Student: What is the starting design, and how does it sit?

Tutor: It is an antibody Fv against a stress-response A/B barrel domain-containing protein from Eubacteriales.

Target: MVRHIVSWNFKPELTEQQRKELAAQVVEQLNALQGQIPGLVHIQAHCPPMDSSNCDLVLYSEVSCPEDLPAYQNHPAHQAVLPLIKENFCDRRCCDF

Starting design: VH: QVQLQQSGTELMRPGASVKISCKAFGYNFTKSITNWMKQRPGQGLDWIGYIVIVNGLTTNNRKFKGKATLTVDRSSSTAYMELSSLTSEDSAVYYCARLDNYDESLDYWGQGTLVTVSA VL: DIVLTQSPTYLAVSLGQRATISCRASESVSDDYYSYLHWYQQKPGQPPKLLIYRASNLESGIPARFSGSGSRTDFTLTINPVETDDVATYYCQQSIGQKFTFGSGTKLEIK

The two are predicted to dock like this:
């Protein structure tokens, strides 16, 4: 089991209204990957996470084994979500364990 | 018995729009991804894009931006591609194909739909 | 865009001999574990048919005389021995990243 955790911040130019709409959209699109990608055991996004956090978006995911991580990242279902993230978020941090 | 059945030949005039269907049989359509390809007579294959069926998200070749629109009807297990503002350059055979979720190859293809655009 | 360059464009091979088709990618189509390069056969009036997935894996129902090899940017489809049924056009295709591309094709003939 590999745990893959990624965090981002909103790009600074986004208005509060844009952030609210984007949060709902990105969470919906990421959570919809549950059950769609071989080797992806669990996926859960939060935007925003709890107030104690210093990031705006977090993605928690679990894949079955190390080779499933790049397969998940390259999978077309995952790739189709990336434009929304790349256009609106920055400061990507990643932790795998 | 995985099968993709495409709609029949389309004879079209310039400036019109056409919508091609691709009906899926024998697999879990909602958990799948459908790709579309163009092939002009005697020429190679152009990838148009794919649609992730569960959420309707698309990834399209920039070459076909504004030309091709990919949609889906989950209840009928049917993917669609609409070609707008048809010209003679759109005359081709169009294929749909299933993406294999495990290896990401295009393992099953529809029989193709011939679109002919004539003045 | 990742450009896939196939060579040769046309290939004539004697019946029973080995055919070798090359596909070169403009940038790597591999990660640490997999190569996202696939091979297809297309006969006139038919859709393409998958032969080899992820560079070297033979698709179910495809004869063992078809094989694939290579990684990163350099890939080869081998047909050995060539039979009359193999007269067709062959395409490589990559599925890494967000945009798929096909090679320009190699037409195989028996000489």
């Amino acid at each position: 089991m590999v745990r893959h955790i990624v965090s981002w911040n909103f790009k600074p130019e986004l208005t509060e209204q844009q952030r609210k709409e984007l949060a709902a959209q990105v969470v919906e699109q990421l959570n919809a990957l549950q059950g769609q990608i071989p080797g992806l055991v669990h996926i859960q996004a939060h935007c925003p996470p709890m107030d104690s956090s210093n990031c705006d978006l977090v993605l928690y995911s679990e894949v079955s084994c190390p080779e499933d991580l790049p397969a998940y990242q390259n999978h077309p279902a995952h790739q189709a979500v990336l434009p929304l993230i790349k256009e609106n978020f920055c400061d990507r941090r990643c932790c795998d364990f | 018995q995985v099968q993709l059945q495409q709609s029949g030949t389309e004879l079209m005039r310039p400036g019109a729009s056409v919508k091609i269907s691709c009906k899926a049989f024998g697999y879990n359509f909602t958990k799948s991804i459908t790709n579309w390809m163009k092939q002009r007579p005697g020429q190679g294959l152009d990838w148009i894009g794919y649609i992730v069926i569960v959420n309707g998200l698309t990834t399209n070749n920039r070459k076909f931006k504004g030309k091709a629109t990919l949609t889906v009807d989950r209840s009928s297990s049917t993917a669609y591609m609409e070609l707008s503002s048809l010209t003679s350059e759109d005359s081709a055979v169009y294929y749909c194909a299933r993406l294999d979720n495990y290896d990401e190859s295009l393992d099953y293809w529809g029989q193709g739909t011939l679109v002919t655009v004539s003045a | 865009d990742i450009v896939l360059t196939q060579s040769p464009t046309y290939l004539a091979v004697s019946l029973g001999q080995r055919a070798t088709i090359s596909c070169r990618a403009s940038e790597s189509v591999s990660d640490d574990y997999y190569s996202y390069l696939h091979w297809y056969q297309q006969k006139p009036g038919q859709p393409p048919k998958l032969l080899i997935y992820r560079a070297s894996n033979l698709e179910s129902g495809i004869p063992a005389r078809f094989s694939g090899s290579g990684s990163r940017t350099d890939f080869t489809l081998t047909i050995n021995p060539v039979e009359t049924d193999d007269v067709a056009t062959y395409y490589c295709q990559q599925s890494i990243g967000q945009k798929f591309t096909f090679g320009s094709g190699t037409k195989l003939e028996i000489k």

Every structure and effect on binding here is a computational judgement, not a measurement. Numbering runs sequentially along each chain. Binder residues are marked heavy or light; all others are the target's.

The site is mostly helical. Heavy CDR-H1 and CDR-H2 cover Q29, Q36, P76, A77, A80 and V81, while CDR-H3 reaches P38, H75 and P76. Light CDR-L1 lies along P66, E67, P70 and N74, and CDR-L3 meets Q79 and P83.

Student: The first trial makes light D32E and I96Y. Light D32 has no steady contact, and light I96 grazes N74. What is the predicted effect on binding?

Tutor: Improvement. Light E32 stays clear, while light Y96 hydrogen-bonds to N74 through its backbone, so the ring may help indirectly by positioning the loop. Both changes enter the incumbent, the best design so far.

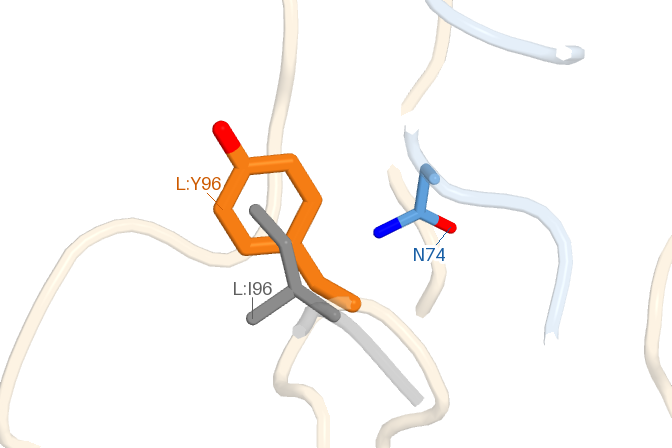
Light I96Y beside target N74, with the old side chain gray, the new one orange and the target blue. The close-ups each come from a single predicted structure, whose polar contacts are dashed; the text goes by what most predictions agree on, which may be fewer bonds.

Student: Next come heavy Y102D, light D31E and light G97T. The old residues respectively rest on P38, rest on P70 and brush N74. My colleague expects weaker binding. Is that the prediction?

Tutor: Yes, much weaker. Light E31 adds a hydrogen bond to N74, but heavy D102 scarcely reaches P38, light T97 loses contact, and light Y33 leaves P66 and P70. The lost packing probably outweighs the new bond.

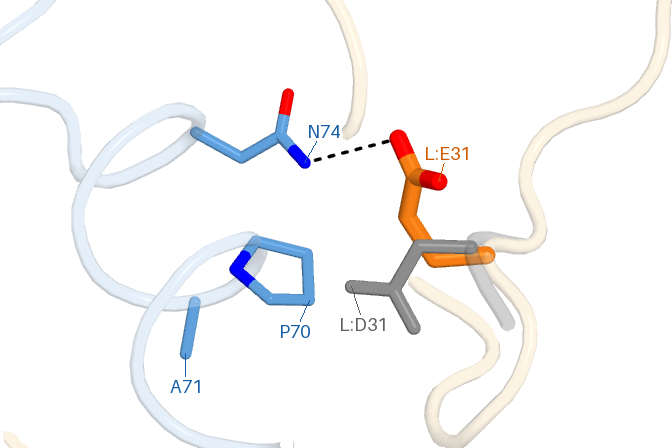
Light D31E with target P70, A71 and N74.

Student: Heavy D100, in CDR-H3, has no steady contact. Should I expect heavy D100N to leave binding intact?

Tutor: Expect it to improve, so this change stays. Asparagine makes no steady contact either. Removing the charge may help, but the contacts offer no explanation.

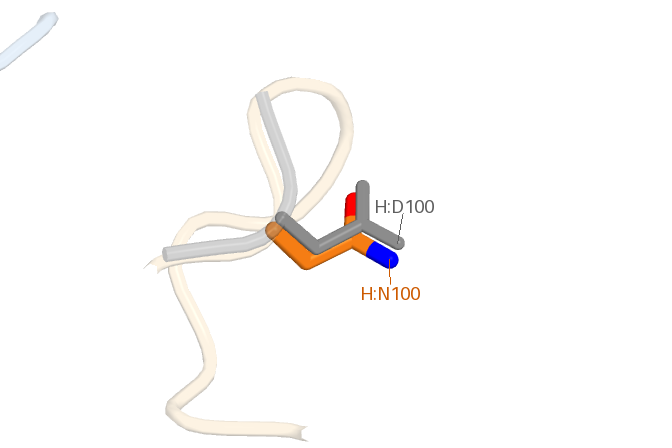
Heavy D100N, with no target residue near enough to draw.

Student: Light Q98 now only skims Q79 and P83. Is light Q98R a predicted gain, loss or neutral?

Tutor: A large loss. The variant has no reliable pose, so the structural cause is unclear.

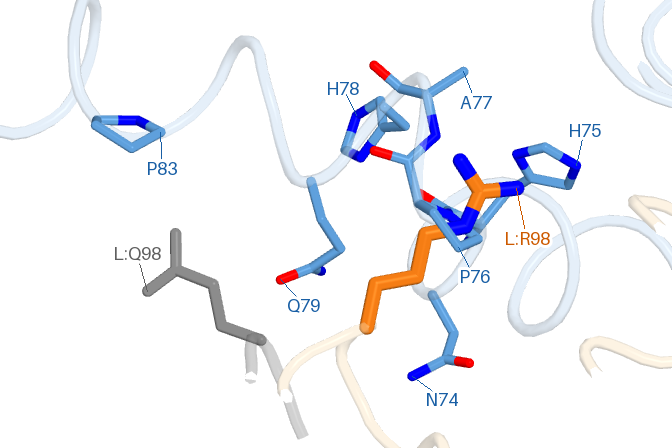
Light Q98R laid onto the earlier design's pose, near target Q79 and P83.

Student: Heavy N101 packs against P38 and hydrogen-bonds to H75, while light Y96 now just grazes N74. A verdict on the predicted effect of heavy N101T with light Y96L?

Tutor: Decline. Threonine keeps those contacts and adds a bond to the Q36 backbone, and leucine still grazes N74. The contacts don't account for the drop.

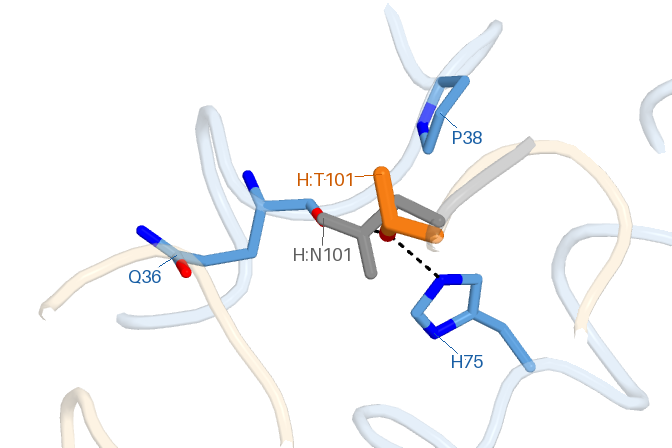
Heavy N101T with target Q36, P38 and H75.

Student: And heavy N101D alone, at that same H75 contact? Does the prediction support my colleague, who suspects poorer binding?

Tutor: It does. Aspartate keeps P38 but loses the hydrogen bonds to H75. Although shaped like asparagine, its side chain is charged and cannot donate a hydrogen bond, which probably suits this spot poorly.

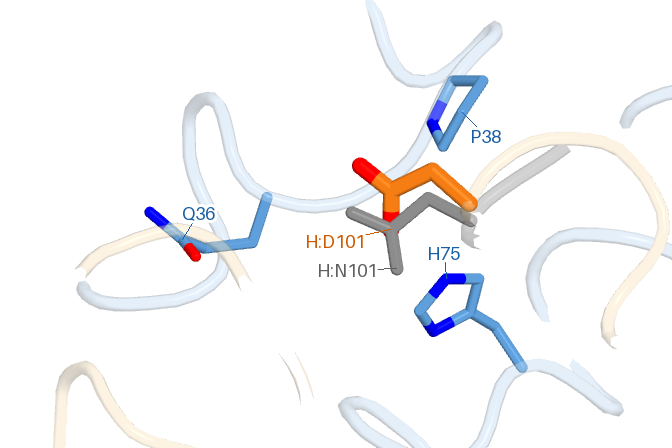
Heavy N101D with target Q36, P38 and H75.

Student: Heavy I33 packs against P76 and A77, heavy T59 brushes A80, and light S95 brushes N74. Should heavy I33D, heavy T59V and light S95Y alter predicted binding?

Tutor: Yes, greatly for the worse. Valine and tyrosine gain packing, but aspartate hardly touches P76 and A77, and heavy N101 loses its backbone bond to H75. Placing a charge against that nonpolar patch is a plausible cause.

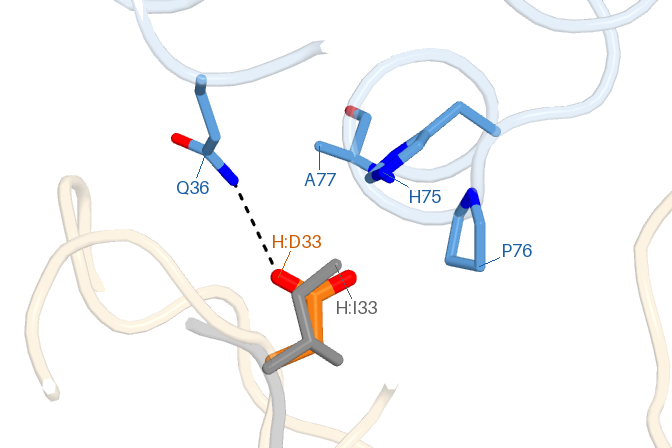
Heavy I33D with target H75, P76 and A77.

Student: Heavy L57 lies against Q29, A80 and V81. How would you label heavy L57F: gain, loss or neutral?

Tutor: A predicted loss. Phenylalanine keeps Q29 and A80 but misses V81. Branched leucine seems to fit this surface better than a flat ring.

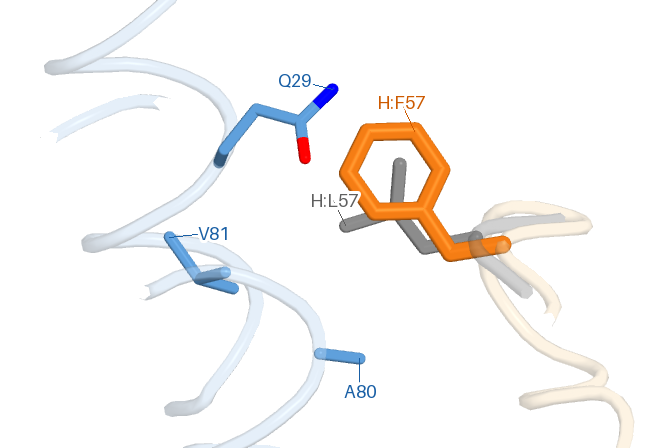
Heavy L57F with target Q29, A80 and V81.

Student: Now heavy E104N, light Q98R and light K99F. Heavy E104 rests on P76, light Q98 skims Q79 and P83, and light K99 has no steady contact. The prediction?

Tutor: Improvement, and all three are kept. Light R98 packs against P83, heavy N104 lightly touches N74, H75 and P76, and light F99 stays clear. Since the arginine fared badly alone, its effect apparently depends on the accompanying changes.

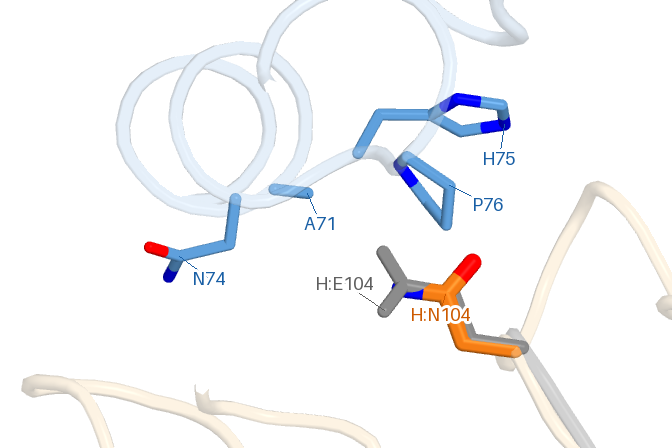
Heavy E104N with target N74, H75 and P76.

Student: Heavy Y50 packs on P76 and hydrogen-bonds to its backbone, heavy V54 touches Q36, and heavy L57 covers Q29, A80 and V81. Are heavy Y50H, V54I and L57R together predicted to weaken binding, as my colleague thinks?

Tutor: Yes, severely. Histidine loses the P76 bond, isoleucine still touches Q36, and arginine gives up V81 while bonding to the A80 backbone. Either loss could matter.

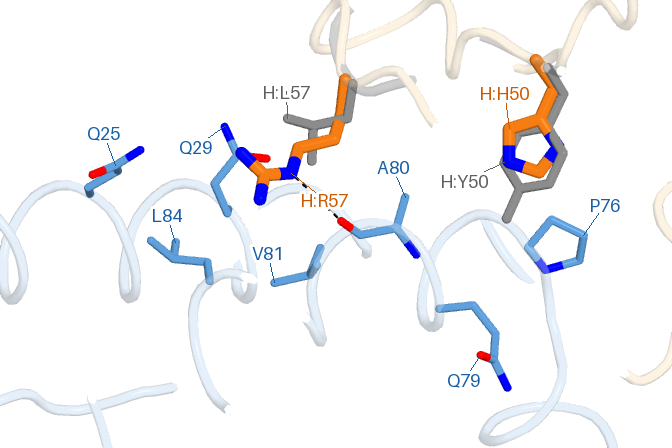
Heavy L57R and Y50H near target Q29, P76, A80 and V81.

Student: Heavy V54 touches only Q36, and light F100 sits on P76. Should I expect heavy V54F with light F100W to shift binding?

Tutor: Yes, for the better in the prediction, and both carry forward. Heavy F54 spans A32, L33 and Q36, while light W100 stays on P76. Heavy N104 and light G97 also gain hydrogen bonds to N74. Wider nonpolar coverage probably helps, though neither change is tested alone.

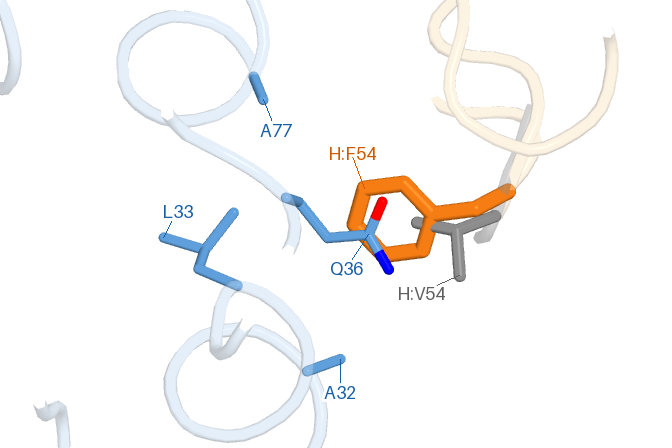
Heavy V54F with target A32, L33, Q36 and A77.

Student: With heavy F54 on that patch and the light G97 backbone bonded to N74, is heavy F54M plus light G97Y a gain, loss or neutral?

Tutor: A computed loss. Tyrosine adds packing on N74 and Q79, but methionine keeps only Q36. Bonds from heavy N104 to N74 and light R98 to Q79 also disappear, so either change may be responsible.

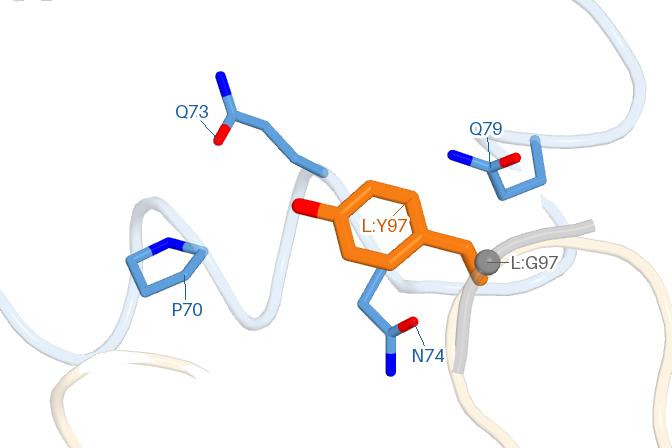
Light G97Y with target P70, N74 and Q79.

Student: Light Y36 packs against N74, and the light S95 backbone hydrogen-bonds to it. A verdict on the predicted effect of light Y36P with S95G?

Tutor: Decline, and a steep one. Both positions lose contact, and light Y33 and Y34 shift. Proline restricts a backbone and glycine loosens it, so the loops around N74 may be reshaped.

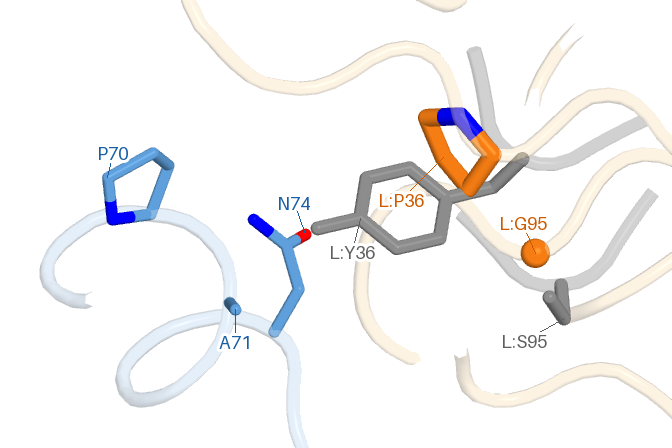
Light Y36P and S95G with target P70, A71 and N74.

Student: Heavy L99 rests on P76, and light Y33 spans P66, E67 and P70. My colleague expects heavy L99I with light Y33M to bind more poorly. Do you?

Tutor: The prediction agrees. Isoleucine keeps P76, but methionine misses P66. A broad ring probably covers those prolines better.

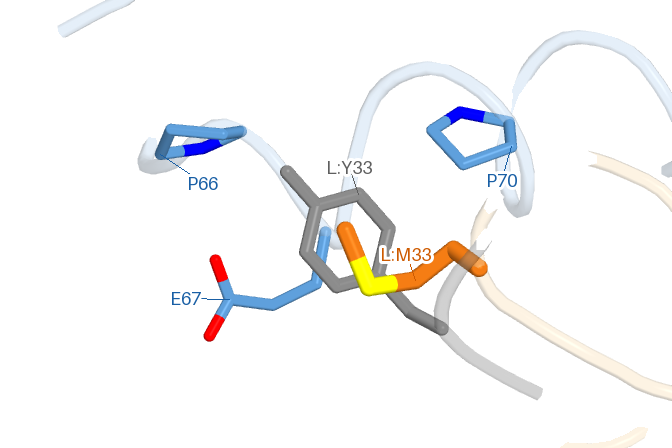
Light Y33M with target P66, E67 and P70.

Student: Heavy I33 sits on P76, and light Y96 grazes N74. Should heavy I33L with light Y96W leave binding intact?

Tutor: Yes, predicted binding is about equal, so the incumbent stays. Leucine keeps P76 and tryptophan packs against N74, though heavy N104 loses its bond there. Preserving each side chain's character seems tolerated.

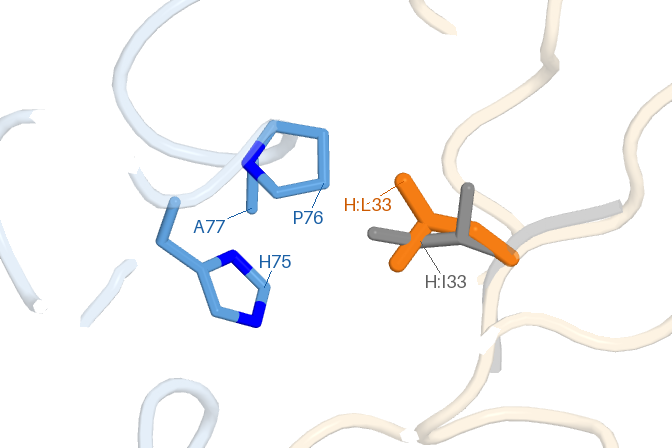
Heavy I33L with target H75, P76 and A77.

Student: Heavy L57 now rests on A80, and light Y33 on P66, E67 and P70. Gain, loss or neutral for heavy L57N with light Y33K?

Tutor: A predicted loss. Asparagine trades A80 for a hydrogen bond to Q29, and lysine keeps only E67. Polar partners apparently don't repay the lost nonpolar packing.

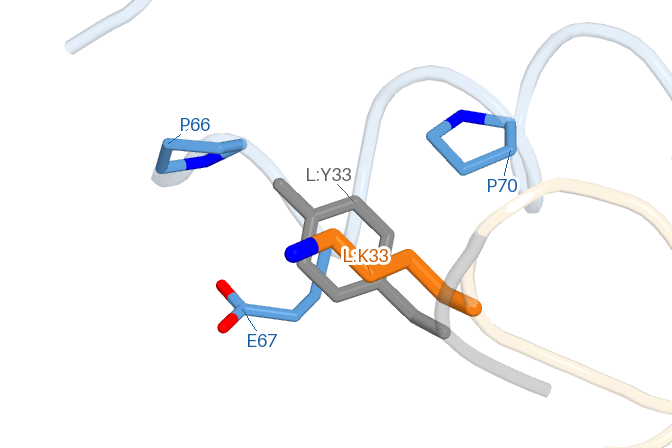
Light Y33K with target P66, E67 and P70.

Student: Heavy Y102 lies on P38, while light R98 touches P83 and bonds to Q79 through its backbone. What effect is predicted for heavy Y102R with light R98Q?

Tutor: None, or close to it, so the incumbent stands. Arginine still covers P38, perhaps with its long carbon stem. Glutamine loses P83 but keeps the backbone bond, which needs no particular side chain.

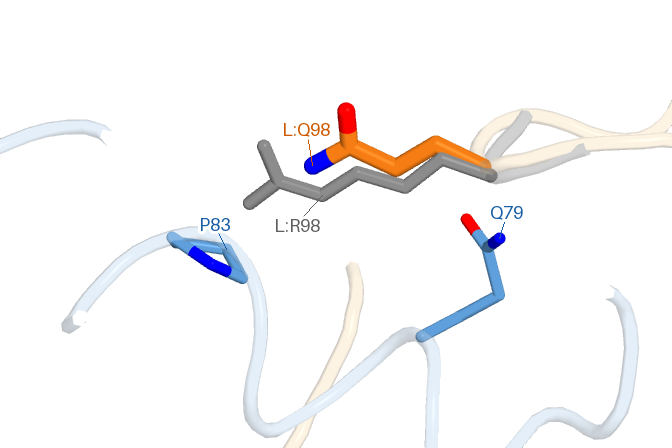
Light R98Q with target Q79 and P83.

Student: Heavy Y50 bonds to the P76 backbone, and heavy F54 covers A32, L33 and Q36. Would heavy Y50F with F54V weaken predicted binding, as my colleague believes?

Tutor: Yes. Phenylalanine still packs on P76 but lacks the hydroxyl for that bond, and valine reaches only Q36. Both losses may contribute.

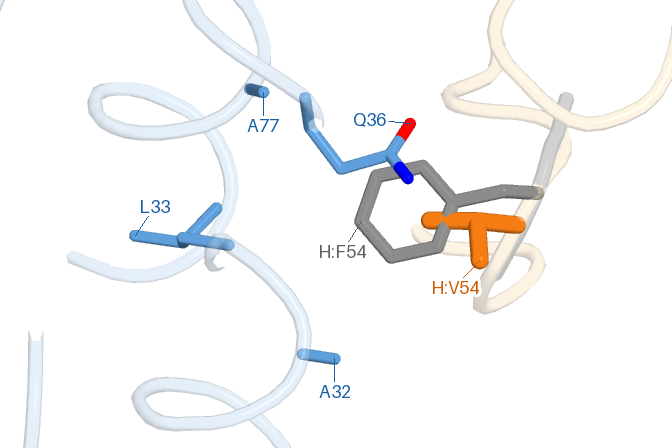
Heavy F54V with target A32, L33, Q36 and A77.

Student: Which design is best overall?

Tutor: The one carrying heavy V54F, D100N and E104N with light D32E, I96Y, Q98R, K99F and F100W. Its modelled interface is confident, and it is predicted to bind far better than the start.

Final design: VH: QVQLQQSGTELMRPGASVKISCKAFGYNFTKSITNWMKQRPGQGLDWIGYIVIFNGLTTNNRKFKGKATLTVDRSSSTAYMELSSLTSEDSAVYYCARLNNYDNSLDYWGQGTLVTVSA VL: DIVLTQSPTYLAVSLGQRATISCRASESVSDEYYSYLHWYQQKPGQPPKLLIYRASNLESGIPARFSGSGSRTDFTLTINPVETDDVATYYCQQSYGRFWTFGSGTKLEIK

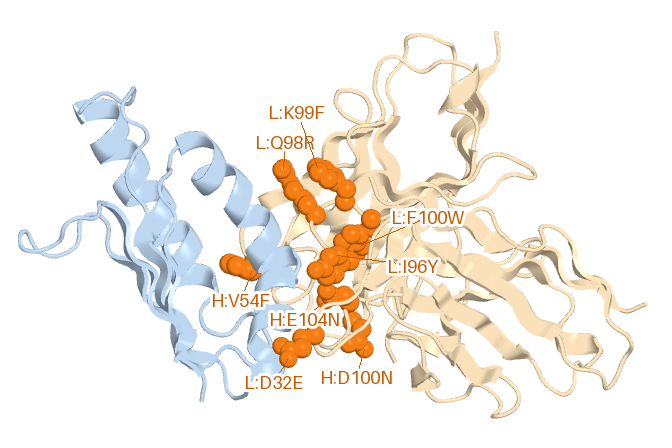
The final complex, with the target pale blue, the binder pale orange and the changed side chains as orange spheres.

Student: So what does this target want from a binder?

Tutor: The predictions favor nonpolar cover for P76, from heavy I33, Y50 and L99 and light W100, with the heavy Y50 hydroxyl bonding to its backbone. They favor rings at heavy 54, over A32 and L33, and at light 33, over P66 and P70, but leucine at heavy 57 by A80.

On the polar side, they favor neutral asparagine at heavy 101 for H75. N74 is best surrounded by heavy N104, light Y36 and the backbones of light S95 and G97. Heavy 102 appears to accept tyrosine or arginine against P38.

They disfavor aspartate at heavy 100 and 101 and probably at heavy 33 and 102, proline with glycine at light 36 and 95, and trading packing for an extra hydrogen bond. Arginine at light 98 depends on context. Most changes come in groups, so the evidence for individual positions is largely inferred.